A leucine at the very end of the target chain marks one edge of this site on ribosome maturation factor RimM. It closes a tail of proline, glycine and leucine residues that lies beside a largely hydrophobic patch of strands and loops.

The target sequence is: MLVVGRIGKPHGIRGEVTVEVRTDEPETRFAPGSVLRTEPGANVPAHPGAYRVPGELTVEAARWHQGRVLLVTFEGVLDRNVAEALRGTLVGVDRADVAPPTDPEEFHDHQLVGLAVVTSAGERLGEIARIDHAPAADLLVLRRPGRRDVLIPFVQAIVPEIDLAGGRVVVDPPGGLLDL

The starting design, a helical minibinder of 94 residues, is: GREDLRAFKRALLAILDGDTSERAERELKRRLRRLFGERMSEELIEVFVERAKAAAKSDDGMQRMYAEFKAKMTPEEWKVFLEALRIAKRRREQ

Co-folded model of the target and the binder:
């Protein structure tokens, strides 16, 4: 199990907990619907009748509090007493489910030219015509049928995945990038 | 702060509107140094000014500047930068 966080103290009365983040991708790992494995931490022993920590927890919601503290609501954790029982629990994912970060320096131009460019929803936008190695950033040049080329910054936040075997580059462009 | 962002926007718009004077370039460089500090080298500041001059002339130049510098900016800086580009594009099309 690759640990992505440690459950901390309850927040409020509705079952939110703080999470000590132990991943570089907290928005991905704690996205709603994520299923996380649990392992006991150095916990306070449970008393008879206490809530038993399940082997997996599903994220219902996550939000940043004051920009620094991650607050998570897990499905089935409805009040402060249940949230307190989770304190100290480690949460994580299988190593096989962790996508590696995209690193532009790991790829040569010839590997990327001709790959399909798709959104995370699977919509095909076009294909990579070339890579522009500009002074401020490497740029993917997206060729679109019947439309002008688009320059896409080759950074992990905008290009989260490259699937060479499948012939695809997944993009998540910020609003307005395709329309400017 | 907010004053730094407003001064940056004003200096950038001058170049995007076609001001090619040495004074306008010097002012934009000064605002870039103030706003970005060590996040941009002097060499990269020169590139920024050159891209802004190209953006004043064409949509392709504007798109290149947008794409090339996105990753160097905070969300707040990006908003101001994008506003300047959109204003200049609208003025050019009139």
């Amino acid at each position: 199990m690759l640990v992505v966080g440690r459950i901390g103290k309850p927040h409020g009365i509705r079952g939110e907990v703080t999470v000590e983040v132990r991943t570089d991708e907290p928005e991905t790992r704690f996205a709603p619907g994520s299923v996380l494995r649990t392992e006991p931490g150095a916990n306070v022993p449970a008393h008879p009748g206490a809530y038993r920590v399940p082997g997996e927890l599903t994220v219902e919601a996550a939000r940043w509090h004051q920009g620094r503290v991650l607050l998570v609501t897990f499905e089935g954790v409805l009040d402060r007493n249940v949230a307190e029982a989770l304190r100290g629990t480690l949460v994580g994912v299988d190593r096989a489910d962790v996508a590696p970060p995209t690193d532009p320096e790991e790829f040569h131009d010839h590997q990327l030219v001709g790959l399909a460019v798709v959104t995370s929803a699977g919509e095909r936008l076009g294909e990579i015509a070339r890579i522009d190695h500009a002074p401020a950033a490497d740029l993917l040049v997206l060729r679109r049928p019947g439309r002008r080329d688009v320059l896409i910054p080759f950074v992990q936040a905008i290009v989260p995945e490259i699937d060479l075997a499948g012939g695809r580059v997944v993009v998540d462009p910020p609003g307005g990038l395709l329309d400017l | 702060g907010r004053e730094d962002l407003r001064a940056f926007k004003r200096a950038l718009l001058a170049i995007l509107d076609g001001d090619t004077s040495e004074r306008a370039e010097r002012e934009l460089k000064r605002r870039l140094r103030r706003l970005f500090g060590e996040r941009m080298s002097e060499e990269l500041i020169e590139v920024f000014v050159e891209r802004a001059k190209a953006a004043a002339k064409s949509d392709d130049g504007m798109q290149r500047m947008y794409a090339e510098f996105k990753a160097k900016m905070t969300p707040e800086e990006w908003k101001v930068f994008l506003e300047a580009l959109r204003i200049a594009k609208r003025r050019r099309e009139q």

All structures and binding effects described here come from computation, and none has been measured in the laboratory.

Every residue mentioned with a number above 130 is the target's, and the rest are the binder's. At the start, binder helix 4 makes most of the contacts. R64 forms a salt bridge with D132, A67 sits against L151 and P153, Y66 lies on L177 and L180, and K70 meets P174. E68 hydrogen-bonds to the backbone of A136, in a short target loop also contacted by F69, K72 and, from helix 3, L44 and V47. This design is the initial parent sequence.

The mutant T20->S/S21->T/D60->E is predicted to bind about as well as the parent sequence, which is retained. Loop positions 20 and 21 make no lasting target contact, and either acid at 60 only grazes R148. Q63 gains packing and a backbone hydrogen bond with L151, without evident benefit.

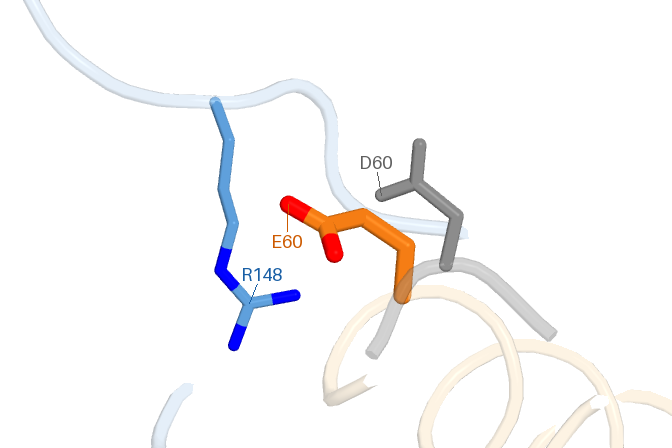
D60->E beside target R148, with the old side chain in gray, the new one in orange and the target in blue. Here and below, any dashes link polar atoms that lie close in one sampled model; the text goes by what most predictions agree on, which may be fewer bonds.

D60->A/Y66->H/K72->A is also expected to make little difference and is not kept. Histidine preserves the ring packing against L177 and L180 but loses the hydrogen bond to the L177 backbone. A72 lets go of A136, A60 still skims R148, and Q63 gains a bond to the D149 backbone. The acid at 60 and the lysine at 72 appear dispensable.

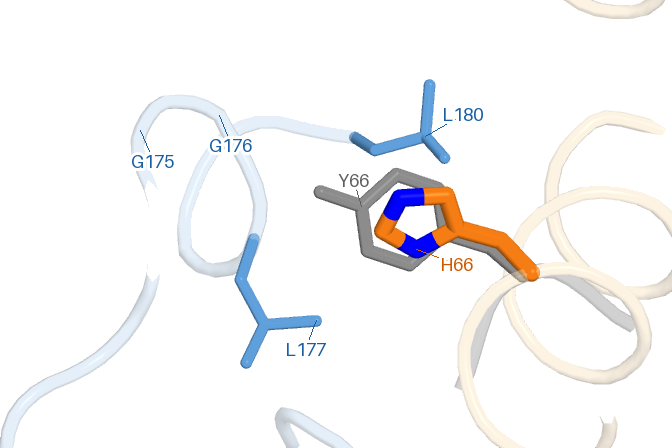
Y66->H with target G175, G176, L177 and L180.

R64->A/Y66->S/E68->H is predicted to bind much more weakly and is discarded. The mutant cannot be placed reliably on the target, so we have only the old contacts to reason from. It removes the charge paired with D132, the ring against the tail and the carboxylate at the A136 backbone, and any of these losses could matter.

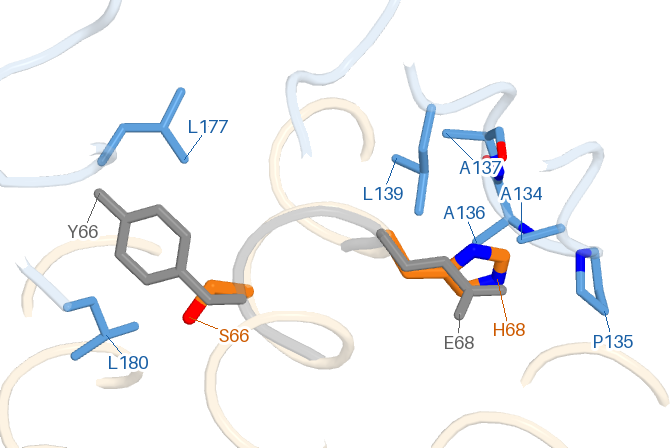
Y66->S/E68->H laid onto the parent's pose, with target A134 to A137, L177 and L180.

Q63->R/L85->A/R86->K is expected to hurt badly, so the parent sequence stays. The original residues make only light contacts, Q63 between the L151 strand and the tail, L85 with L180 and R86 with G176, yet the mutant has no dependable binding position. Arginine may fit poorly so near R148, or alanine may loosen the packing of helix 5.

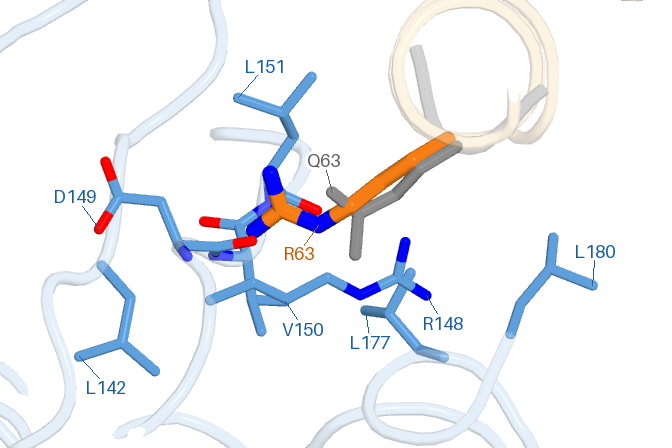
Q63->R laid onto the parent's pose, with target R148 to L151, L177 and L180.

With D59->E/A67->M/F69->Y, predicted binding is weaker, and the edits are dropped. The new geometry is uncertain. A67 already meets L151 and P153 with just a methyl group, so methionine may be too large, though the changes at F69, against A136, and at D59, near R148, could contribute.

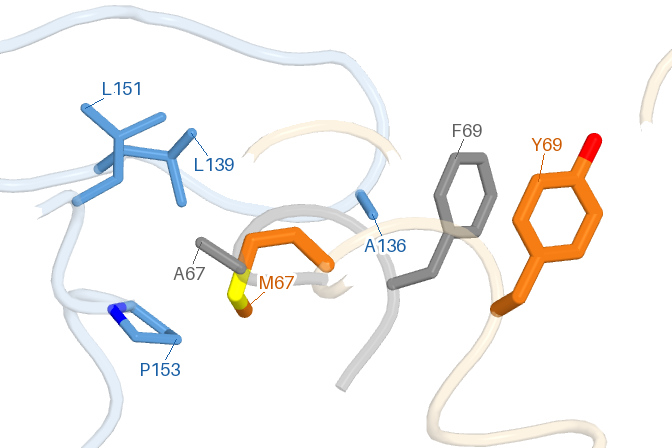
A67->M/F69->Y with target A136, L139, L151 and P153.

L44->F/Q63->F/A67->L is predicted to bind far more weakly and is set aside. No convincing complex emerges. The edits add bulk against P135 and A136, beside the L151 strand and over P153, so crowding is plausible, though it cannot be pinned on one position.

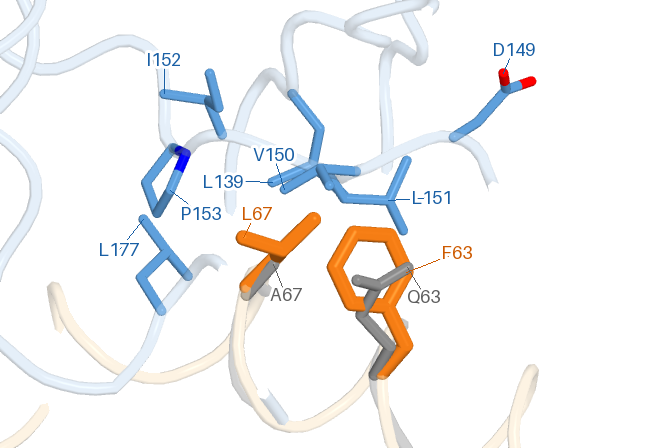
Q63->F/A67->L laid onto the parent's pose, with target L139, D149 to P153 and L177.

E68->I/A71->F/L82->R is likewise expected to hurt greatly and is not kept. Its placement is unresolved, but an isoleucine side chain cannot replace the hydrogen bond from E68 to A136. The mutant also puts a large ring where alanine just reached V155, and a charge near hydrophobic L180.

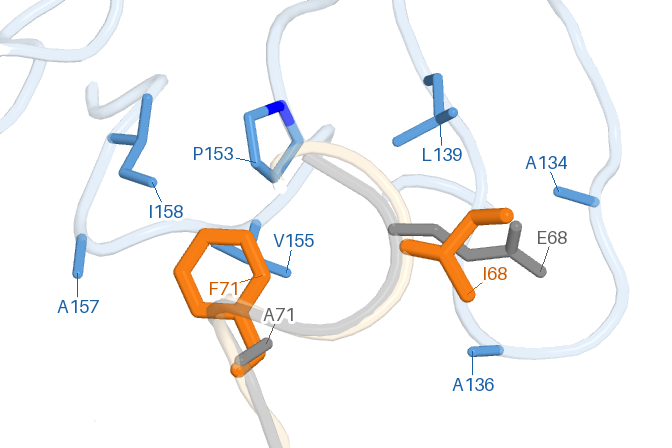
E68->I/A71->F laid onto the parent's pose, with target A134, A136, P153, V155 and I158.

A7->R/A71->T/K72->L is predicted to bind much more tightly and becomes the parent sequence. Threonine turns a glancing contact with V155 into real packing, while L72 only brushes A136, where lysine had rested. Position 7 has no lasting target contact before or after. Q63 now lies against L151 and hydrogen-bonds to the backbones of L151 and L177. Filling a small gap at V155 is an attractive explanation, but no mutant isolates it.

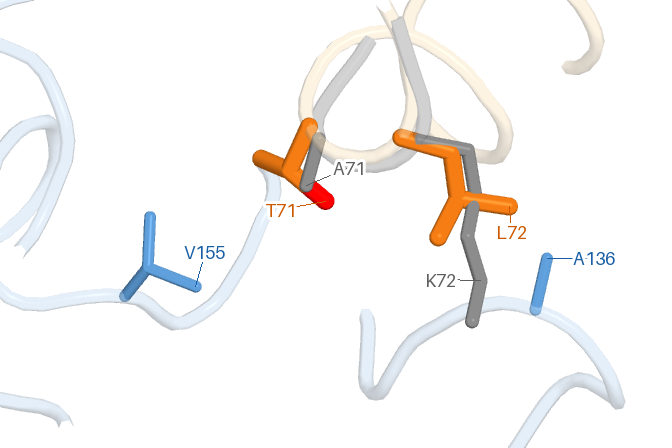
A71->T/K72->L with target A136 and V155, the old binder laid onto the new pose.

R23->E/D60->E/K70->L is expected to help greatly, and these edits join the parent sequence. Lysine at 70 lay against P174, whereas leucine engages both P153 and P174, a nonpolar side chain suited to the proline rings. Its neighbours gain packing too: Q63 with L180, Y66 with G175 and T71 with P153. Position 23 stays off the interface, and E60 gives up the salt bridge to R148 that D60 made in the preceding parent. L70 is therefore the likeliest contributor, although it is not tested alone.

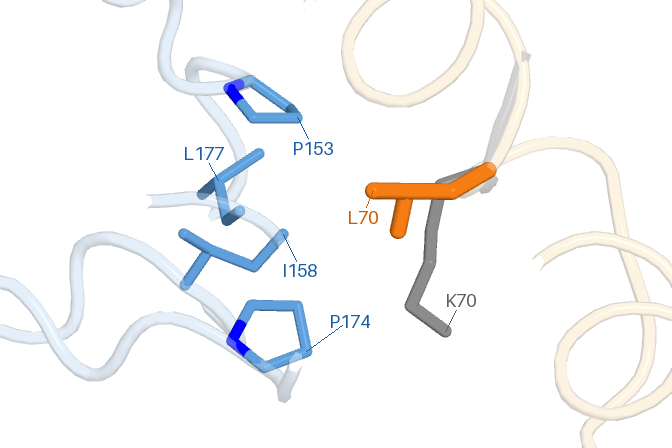
K70->L with target P153, I158, P174 and L177.

Against this new parent sequence, Q63->K/L85->Y/R86->V is predicted to bind much more weakly and is rejected. Glutamine's amide can both donate and accept hydrogen bonds, which suits the backbones of L151 and L177. Lysine loses those bonds and the packing with V150 and L151, and brings a positive charge close to R148. Positions 85 and 86 leave the tail, and Y66 loses its packing with G175 and G176 and its backbone bond, which in this parent goes to G175. A new salt bridge from E60 to R148 evidently does not compensate.

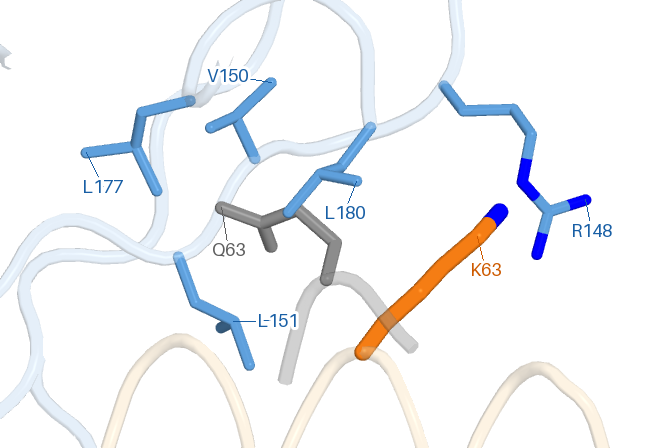
Q63->K with target R148, V150, L151, L177 and L180.

L44->Y/R51->K/K89->Q is expected to hurt severely and is not carried forward. Tyrosine keeps the contacts with P135 and A136 and even adds a hydrogen bond to the A136 backbone. However, V47 and position 51 lose touch with P135, and Q63 trades V150 and its L151 backbone bond for R148 and the L180 backbone. Q89 remains marginal, and L82 gains contact with G176. The larger ring may shift the binder away from its better seating on the strand.

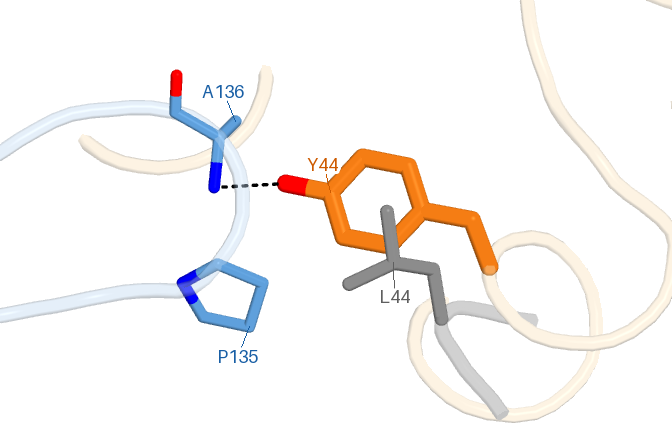
L44->Y with target P135 and A136.

For F69->D/T71->G/K89->E, the prediction is much weaker binding, and the parent sequence stands. No trustworthy arrangement is found. Aspartate replaces the ring against A136, glycine removes the side chain on P153 and V155 and may destabilize the helix, and glutamate could be repelled by D179.

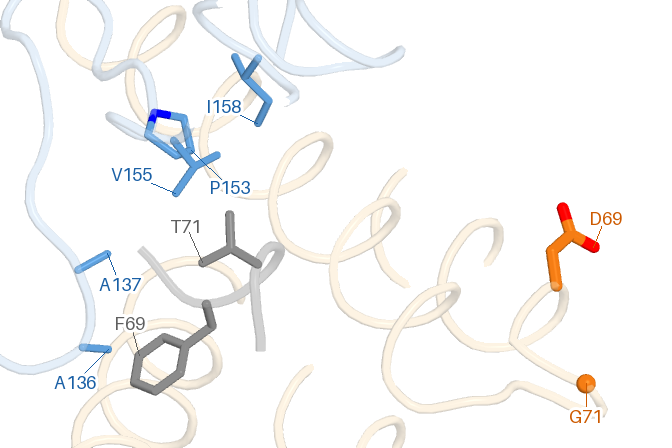
F69->D/T71->G laid onto the parent's pose, with target A136, A137, P153, V155 and I158.

Y66->W/E68->D/R86->M is predicted to bind far more weakly and is dropped. Its position on the target is unclear, so explanations are tentative. Tryptophan may not fit where tyrosine nestles into the tail, and aspartate may be too short to reach the A136 backbone. R86 had only a light touch on the tail.

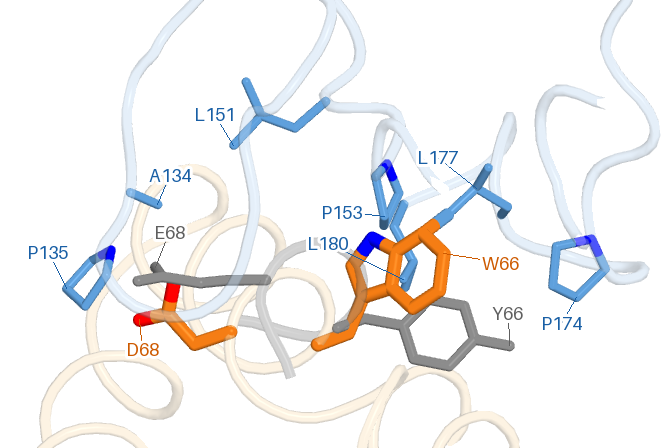
Y66->W/E68->D with target A134, P135, L151, P153, P174, L177 and L180.

L44->D/Q63->K/W78->R is expected to hurt a great deal and is also discarded. Again the complex is poorly defined. Charges replace the leucine against P135 and A136, the glutamine linking strand and tail, and a tryptophan at the fringe of P174 and G175. Lysine at 63 has now appeared in two unfavourable mutants, though never alone.

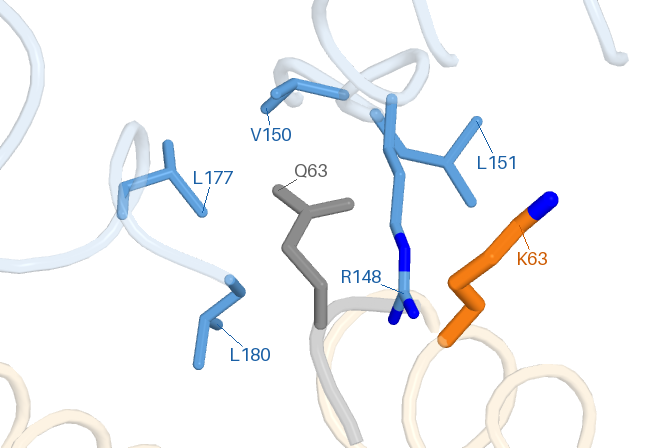
Q63->K among target R148, V150, L151, L177 and L180.

M62->I/L70->D/K89->Q is predicted to bind much more weakly, leaving the parent sequence unchanged. Aspartate keeps only faint contact with P153 and P174, and a carboxylate is probably costly in such nonpolar surroundings. Q63 again moves from V150 and L151 toward R148 and the L180 backbone. Position 62 still just reaches L180, and the packing and backbone bond that Q89 gains with L180 do not make up the difference.

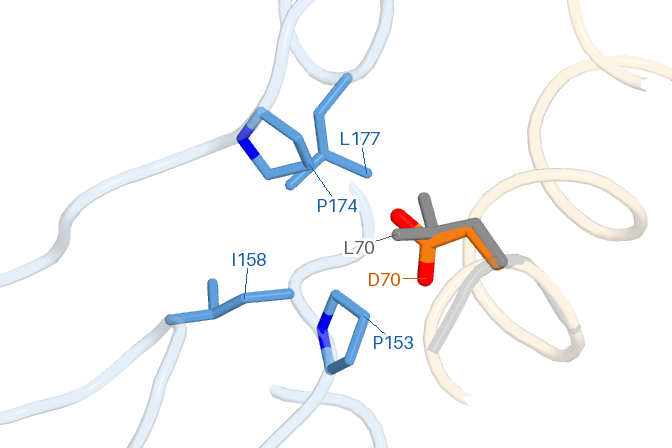
L70->D with target P153, I158, P174 and L177, the old binder laid onto the new pose.

D59->M/L82->I/R86->S is expected to hurt substantially and is not adopted. Position 59 remains peripheral, but isoleucine loses the packing that L82 had with L180, and serine no longer reaches the tail. Y66 also stops packing against G175, as does L70 against P153. This suggests that helix 5 both holds the tail and supports helix 4.

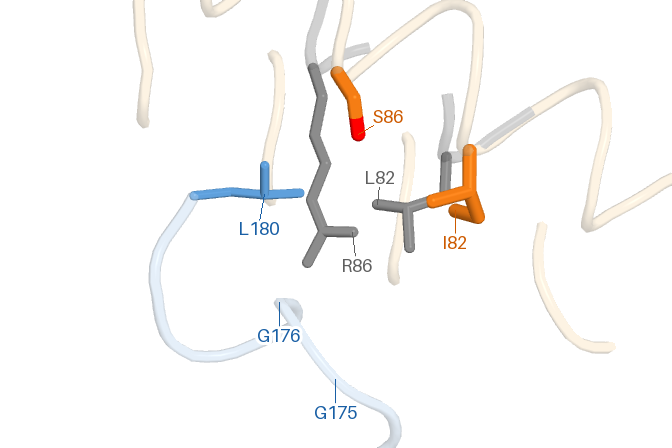
L82->I/R86->S with target G175, G176 and L180.

D59->E/L72->V/L82->F is predicted to bind more weakly and is not kept. Phenylalanine retains L180 and adds G175 and G176, while K89 gains a bond to the D179 backbone. Against that, Y66 loses its packing with G175 and V72 slips away from A136; position 59 changes little. These mixed contacts do not clearly explain the result.

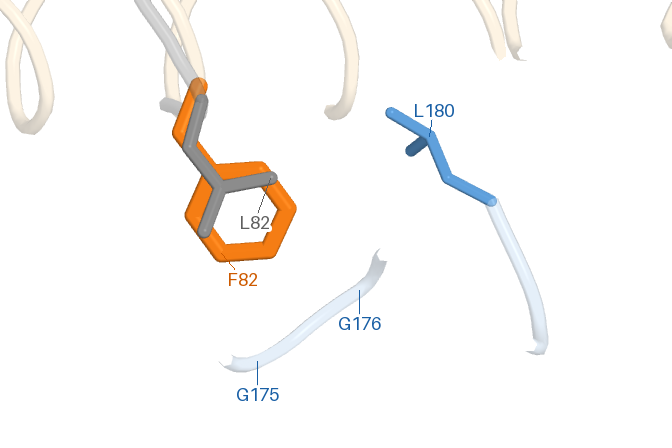
L82->F with target G175, G176 and L180.

The best design overall carries A7->R/R23->E/D60->E/K70->L/A71->T/K72->L. It is predicted to bind much more tightly than the starting design, with a confidently modelled interface.

Its sequence is: GREDLRRFKRALLAILDGDTSEEAERELKRRLRRLFGERMSEELIEVFVERAKAAAKSDEGMQRMYAEFLTLMTPEEWKVFLEALRIAKRRREQ

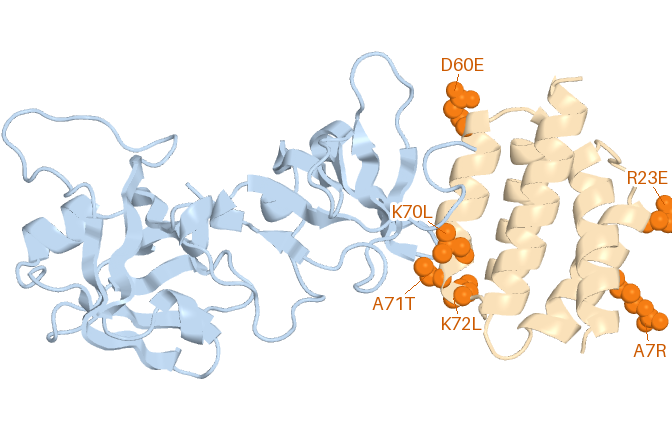
The final complex, with the target in pale blue, the binder in pale orange and the side chains that differ from the start as orange spheres.

Against this site, the predictions favor a helix laid closely over target L151 and P153, with a small residue at binder position 67, leucine at 70 between P153 and P174, and a modest side chain such as threonine at 71 against V155. Around that centre they favor glutamine at 63 for the L151 and L177 backbones, arginine at 64 for D132 and glutamate at 68 for the A136 backbone. Nonpolar L44, V47 and F69 cover the P135 and A136 loop, while Y66, L82 and L85 hold the tail ending in L180. Histidine is tolerated at 66 in the starting design, and a salt bridge from 60 to R148 seems unnecessary.

Because the edits came in groups, the cautions are inferences. The predictions disfavor extra bulk at 44 and 67, positive charge at 63, acids at the nonpolar positions 44, 69 and 70, glycine or a large ring at 71, serine or tryptophan at 66, and replacement of E68 or the leucines at 82 and 85.